The target was the LPS export ABC transporter periplasmic protein LptC from Ichthyobacterium seriolicida.

Target sequence, possibly a single domain of the protein: MSCENNIEEIDKIIDISEMRTNYAKSLNLVYTDSGRVKVRFKTPEVIAFDKKEEPYREFPKGIEVSVFNDEVEGAANFIKSNYAKEYTTKGFLELKSNVIIINSKGDTIYTEELFWDRVTKKIYSEDLVKISSKNETLIGKNGFEAPDDMSTYNLKGISGDINME

Starting nanobody, numbered sequentially along the chain: QVQLQESGGGLVQPGGSLRLSCAASGFTFSDYSMRWYRQAPGEEREFVAFISRSGRSTNYADSVKGRFTISRDNGKNTLYLQMNSLKPEDTAVYFCVAKYVAEPESWGQGTQVTVSS

Every structure and outcome described here came from computational prediction, and none was measured in a laboratory.

The first variant, Arg53Tyr in the nanobody's CDR2, was predicted to impair binding relative to the starting design. Arg53 had rested against the target's Asp127 and Leu128, forming a salt bridge with Asp127 and a hydrogen bond to the backbone of Lys141. Tyrosine kept the packing and extended it to Glu112, but lost the polar links. Elsewhere, the binder's Ser52 gained a hydrogen bond to Asp127, while its Phe50 came away from the target's Lys96 and its Tyr100 from Leu128. The large, rigid ring may have unsettled the surrounding fit, and the mutation was dropped.

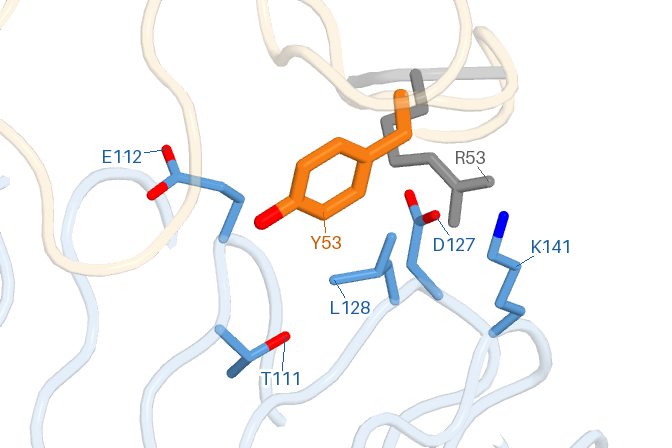
Arg53Tyr, with the old side chain in gray, the new one in orange, and target residues Thr111, Glu112, Asp127, Leu128 and Lys141 in blue. These views use one predicted model apiece and draw its polar contacts as dashes; the description keeps to bonds found in a majority of the models.

Thr58Asn, also in CDR2, was predicted to improve binding, and this variant became the best design so far. Both threonine and asparagine hydrogen-bonded to the target's Lys96 through the binder's backbone, an interaction that needs no particular side chain. The contacts therefore did not explain the gain.

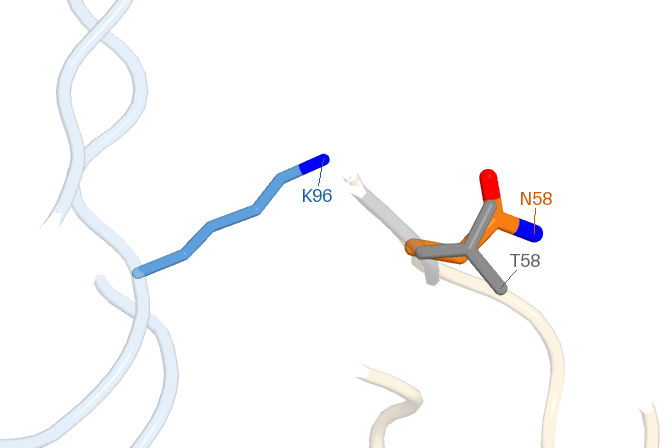
Thr58Asn beside the target's Lys96.

With Asn58 in place, Arg53His left predicted binding about the same and was not kept. Histidine gave up arginine's salt bridge to the target's Asp127 and lay against Glu112, Asp127 and Leu128. The binder's Asp31 also picked up contact with Leu128, and its Arg56 formed a salt bridge with the target's Glu126. These additions may have offset the loss, or the bridge to Asp127 may have been worth little, as is common for charge pairs exposed to water.

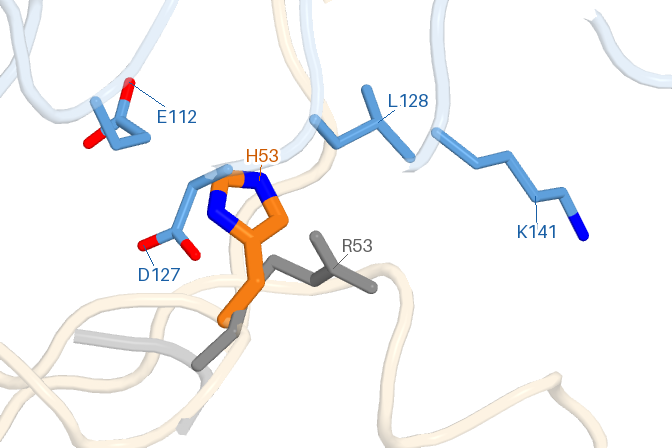
Arg53His with target residues Glu112, Asp127, Leu128 and Lys141.

Phe50Trp, at the start of CDR2, brought a predicted improvement in binding over the best design so far and was carried forward. Phenylalanine had packed against the target's Lys96 and Ser97. Tryptophan held on to these, reached Glu112 and Glu113 as well, and made a hydrogen bond to Glu112. Its indole offers a broader face than a phenyl ring, along with an NH group that can donate to a carboxylate. That combination probably suited a patch where the hydrocarbon stem of a lysine lay close to acidic side chains.

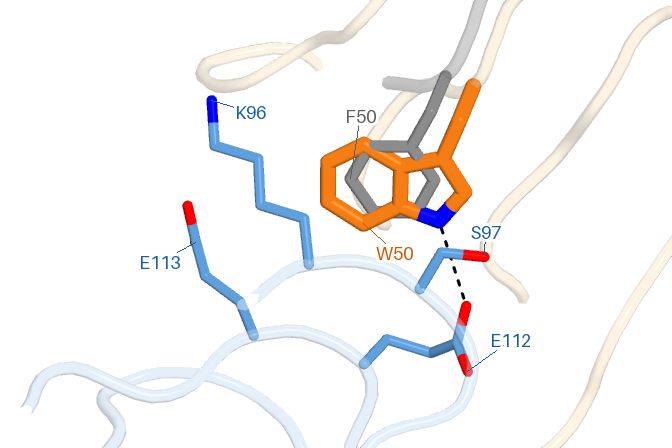
Phe50Trp with target residues Lys96, Ser97, Glu112 and Glu113.

The next variant combined Asp31Trp in CDR1 with Trp50Leu in CDR2, and it was predicted to impair binding severely. In the best design so far, Asp31 formed a salt bridge with the target's Lys141, and Trp50 covered the patch around Lys96 and Glu112. The variant could not be placed on the target with confidence, so its new contacts were unknown. Leucine lacks the reach and the hydrogen-bond donor of tryptophan, while tryptophan at position 31 replaced a small charged group with a bulky neutral one. Either could have been responsible, and both were discarded.

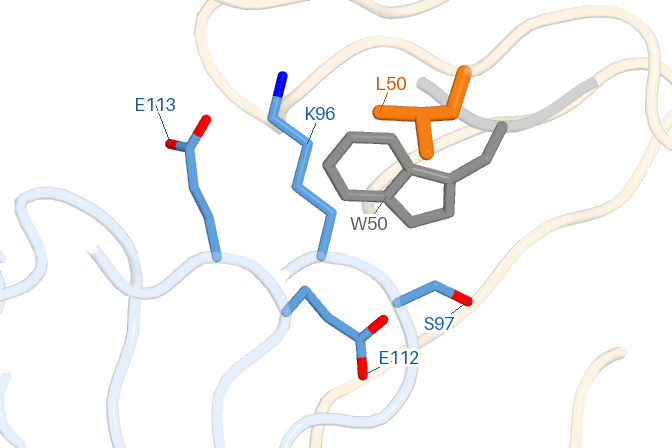
Trp50Leu with target residues Lys96, Ser97, Glu112 and Glu113.

Trp50Tyr, tested alone, was predicted to impair binding by a wide margin, and Trp50 stayed. Tyrosine still lay against the target's Lys96 and Ser97, but it no longer packed against Glu112 or Glu113, and its hydrogen bond went to the backbone of Glu112. An aromatic ring with a donor was thus not sufficient. The size of the indole and the placement of its NH appeared to matter.

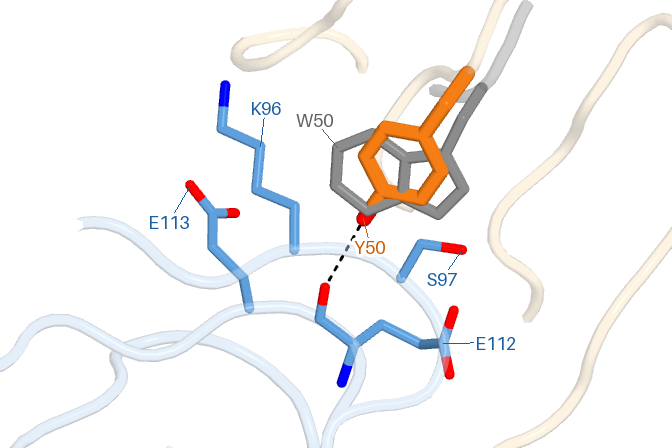
Trp50Tyr with target residues Lys96, Ser97, Glu112 and Glu113.

Pairing Asp31Thr in CDR1 with Tyr100Pro in CDR3 was predicted to impair binding heavily, and neither mutation was retained. Threonine lost the salt bridge that Asp31 had made with the target's Lys141 and only grazed Leu128. Tyr100 had leaned on that same leucine, whereas proline made no lasting contact with the target. Proline also restricts the backbone and could have reshaped CDR3. The variant did not separate the cost of the lost charge pair from that of the lost aromatic packing.

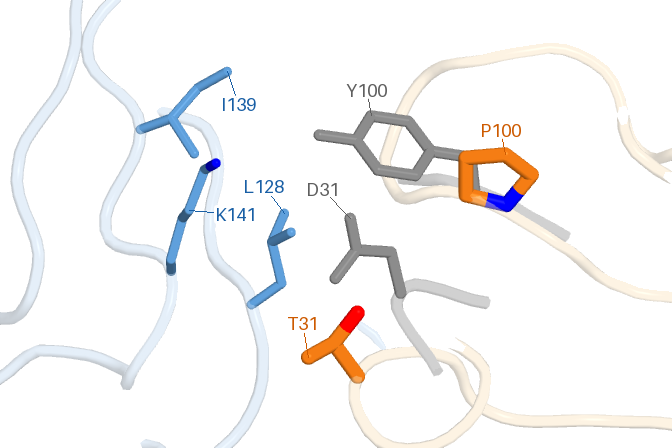
Asp31Thr and Tyr100Pro with target residues Leu128, Ile139 and Lys141.

Arg53His was then tried in the design carrying Trp50, where it made no appreciable difference to predicted binding. Arginine's salt bridge to the target's Asp127, its packing against Leu128 and its hydrogen bond to the Lys141 backbone were lost. Histidine instead sat against Asp127 and hydrogen-bonded both to it and to the backbone of Leu128. A smaller polar residue seemed able to serve this target loop equally well, and Arg53 remained.

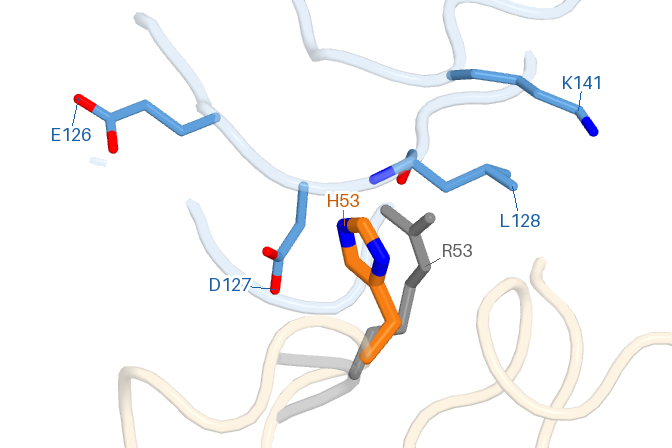
Arg53His with target residues Glu126, Asp127, Leu128 and Lys141.

For Ser33Tyr in CDR1, the prediction was a large impairment of binding, and the mutation was set aside. Ser33 had nestled against the target's Glu112 and hydrogen-bonded to it. With tyrosine, no reliable arrangement of the complex emerged. Both residues carry a hydroxyl, but tyrosine holds it much farther from the backbone. The likely problem was lack of room, since the binder's Arg35 and Trp50 also converged on Glu112.

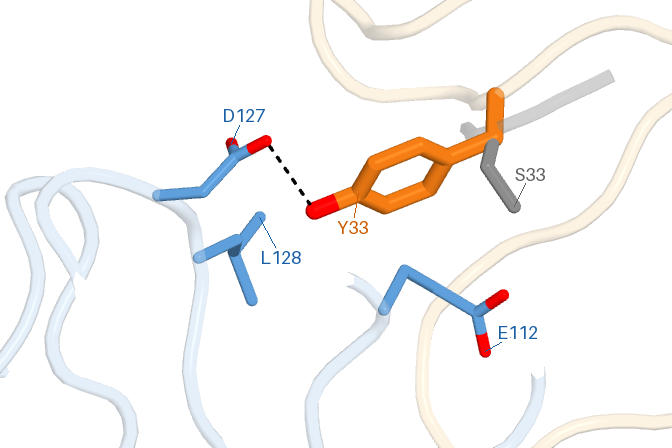
Ser33Tyr with target residues Glu112, Asp127 and Leu128.

Asn58Thr, which restored the original CDR2 residue, and Ala102Gly in CDR3 were together predicted to improve binding, making this variant the best design so far. Position 58 kept its backbone hydrogen bond to the target's Lys96. Ala102 had packed against the target's Tyr110 and Lys130, which glycine merely brushed, and the binder's Arg53 lost its hydrogen bond to the Lys141 backbone. These contacts offered no reason for a gain. Glycine may have let CDR3 adopt a more comfortable conformation, but it was never tested alone, so the credit belonged to the pair.

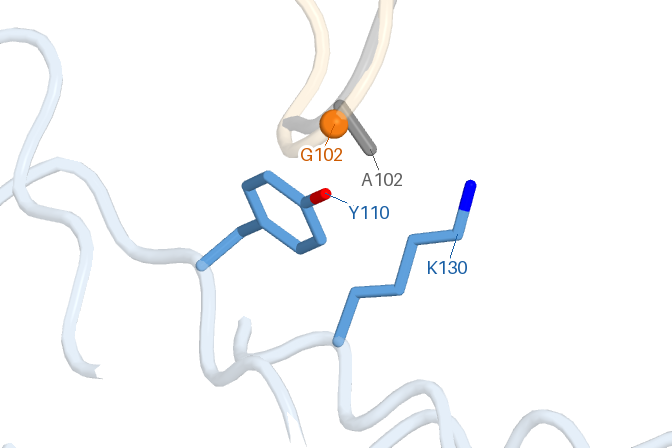
Ala102Gly with target residues Tyr110 and Lys130.

Predicted binding was essentially unchanged by Arg53Asn, which was not adopted. Asparagine stayed against the target's Asp127 but lost the salt bridge and the contact with Leu128. Meanwhile, the binder's Arg56 paired with the target's Glu126, and its framework residue Asp62 was no longer close to the like-charged Glu58 of the target. Those shifts may have compensated. Together with the histidine variants, this suggested that position 53 did not need a positive charge.

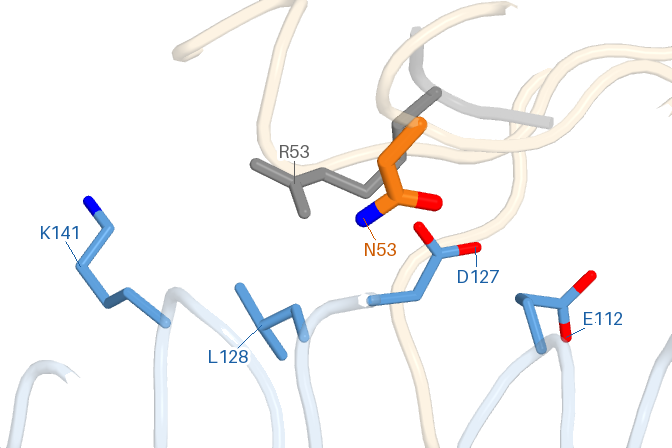
Arg53Asn with target residues Glu112, Asp127, Leu128 and Lys141.

A variant with Ser57Arg in CDR2 and Lys99Arg in CDR3 was predicted to impair binding drastically and was rejected. Ser57 had hydrogen-bonded to the target's Lys96 and Glu113, while Lys99 had only skimmed Asn98 and Glu112. The variant gave no trustworthy model of the complex. A serine hydroxyl can both donate and accept hydrogen bonds, which suits a spot between a lysine and a glutamate, whereas arginine would bring bulk and a positive charge next to Lys96. That made position 57 a plausible cause, although the milder change at position 99 could not be excluded.

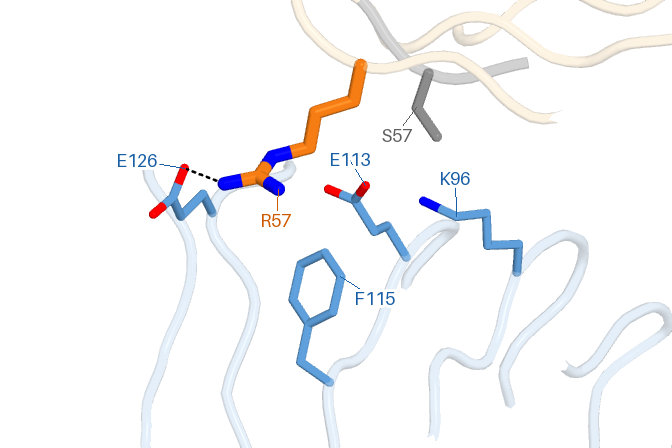
Ser57Arg with target residues Lys96, Glu113, Phe115 and Glu126.

Thr58Arg had little effect on predicted binding, so threonine was kept at this CDR2 position. The backbone hydrogen bond to the target's Lys96 persisted, and the long side chain added no contact. Three quite different residues had now made the same interaction here, suggesting that the side chain had little direct role at the interface.

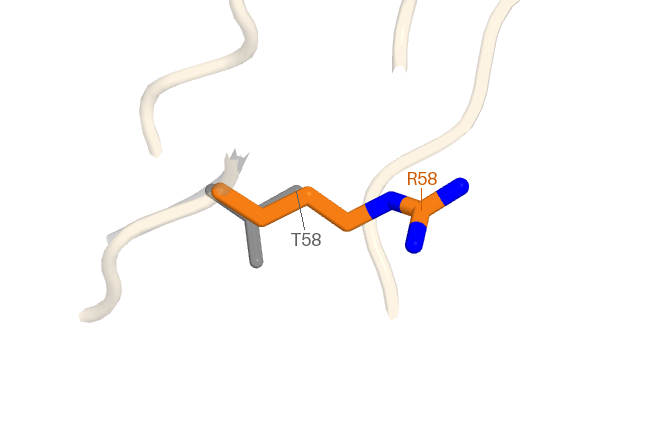
Thr58Arg, with no target residue near enough to be drawn.

In CDR3, Glu103Asp was predicted neither to improve nor to impair binding noticeably, and Glu103 was retained. Both acids formed a salt bridge with the target's Lys130. The flexible lysine could presumably accommodate a partner shorter by one methylene group.

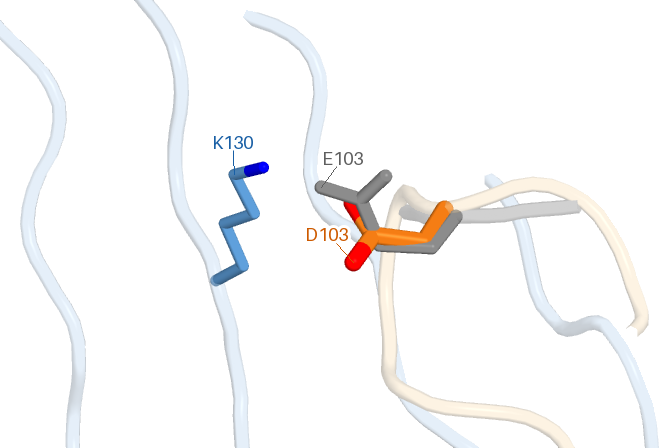
Glu103Asp beside the target's Lys130.

Trp50Phe in CDR2, combined with Gly102Glu in CDR3, was predicted to impair binding greatly, and the pair was discarded. Phenylalanine still packed against the target's Lys96, Ser97 and Glu112 but could not make tryptophan's hydrogen bond to Glu112. Glu102 engaged the target far more than glycine had, lying against Tyr110 and Lys130, with a hydrogen bond to the former and a salt bridge to the latter. The binder's Arg53 regained its link to the Lys141 backbone, while its Asp31 left Leu128. The earlier single mutations at position 50 suggested that losing tryptophan contributed, but the effect of Glu102 was not isolated. Its added contacts did not rescue the variant.

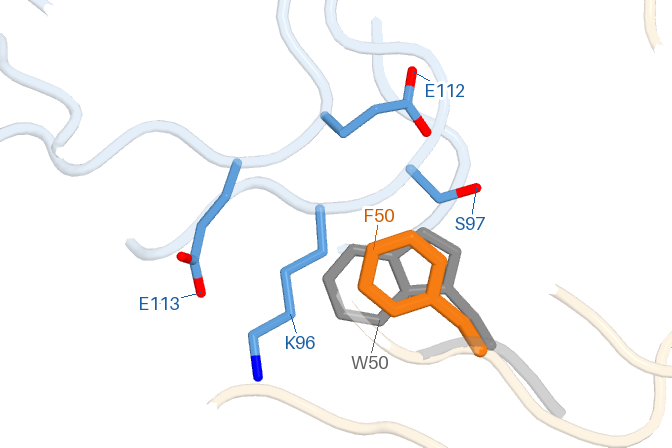
Trp50Phe with target residues Lys96, Ser97, Glu112 and Glu113.

Lys99Asp in CDR3 was predicted to impair binding sharply and was not taken forward. Lysine had only light contact with the target's Asn98 and Glu112, and aspartate kept just the touch on Asn98. The larger changes were elsewhere in the binder: Arg35 lost its salt bridge to Glu112, Trp50 lost its hydrogen bond to the same residue, and Asp31 came off Leu128. A negative charge near Glu112 probably repelled it or competed for Arg35. A residue with little direct contact could thus still matter to its neighbors.

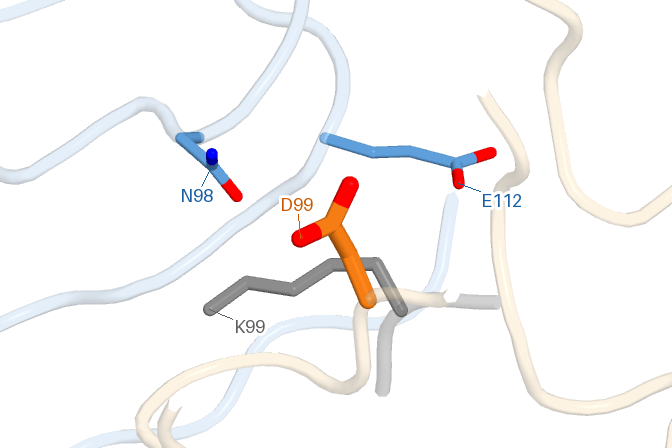
Lys99Asp with target residues Asn98 and Glu112.

The best design overall was the one produced by Asn58Thr and Ala102Gly. Because position 58 had returned to threonine, it differed from the start only by Phe50Trp and Ala102Gly. It was predicted to bind far better than the starting nanobody, and its interface was modelled with confidence.

Final sequence: QVQLQESGGGLVQPGGSLRLSCAASGFTFSDYSMRWYRQAPGEEREFVAWISRSGRSTNYADSVKGRFTISRDNGKNTLYLQMNSLKPEDTAVYFCVAKYVGEPESWGQGTQVTVSS

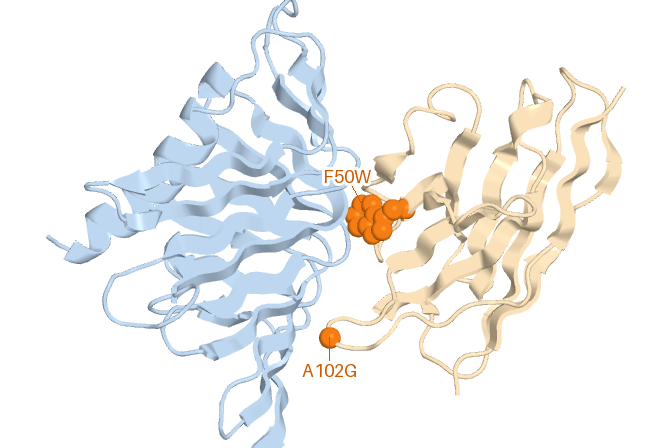
The whole final complex, with the target in pale blue, the binder in pale orange, and the side chains that differ from the start as orange spheres.

Above all, the predictions favored a binder that satisfied the target's Glu112 and the nearby Lys96, Ser97 and Glu113. That meant tryptophan at binder position 50 for broad packing and a hydrogen bond, a small hydroxyl at position 33, and Arg35 as the charge partner of Glu112, with Lys99 close by. Ser57 linked the target's Lys96 and Glu113, though its importance was probed only in a double mutation.

Around this center, the favored design covered the target's Leu128 with Tyr100 and Val101, the valine also reaching Tyr110, Thr111 and Lys130. Its acidic Asp31 and Glu103 met the target's Lys141 and Lys130, and either acid served at position 103. Glycine at position 102 accompanied a predicted gain despite making little contact. Position 53 accepted arginine, histidine or asparagine, and position 58 worked through its backbone. The binder's Asn59 against Tyr83, its Lys65 paired with Glu58, and its Asp62 near the like-charged Glu45 and Glu58 all went untested.

The predictions argued against a smaller residue at position 50, tyrosine at position 33 or 53, and an acid at position 99. Tryptophan or threonine at 31, arginine at 57 or 99, proline at 100 and glutamate at 102 appeared only in unfavorable pairs, so they warranted caution without being individually ruled out.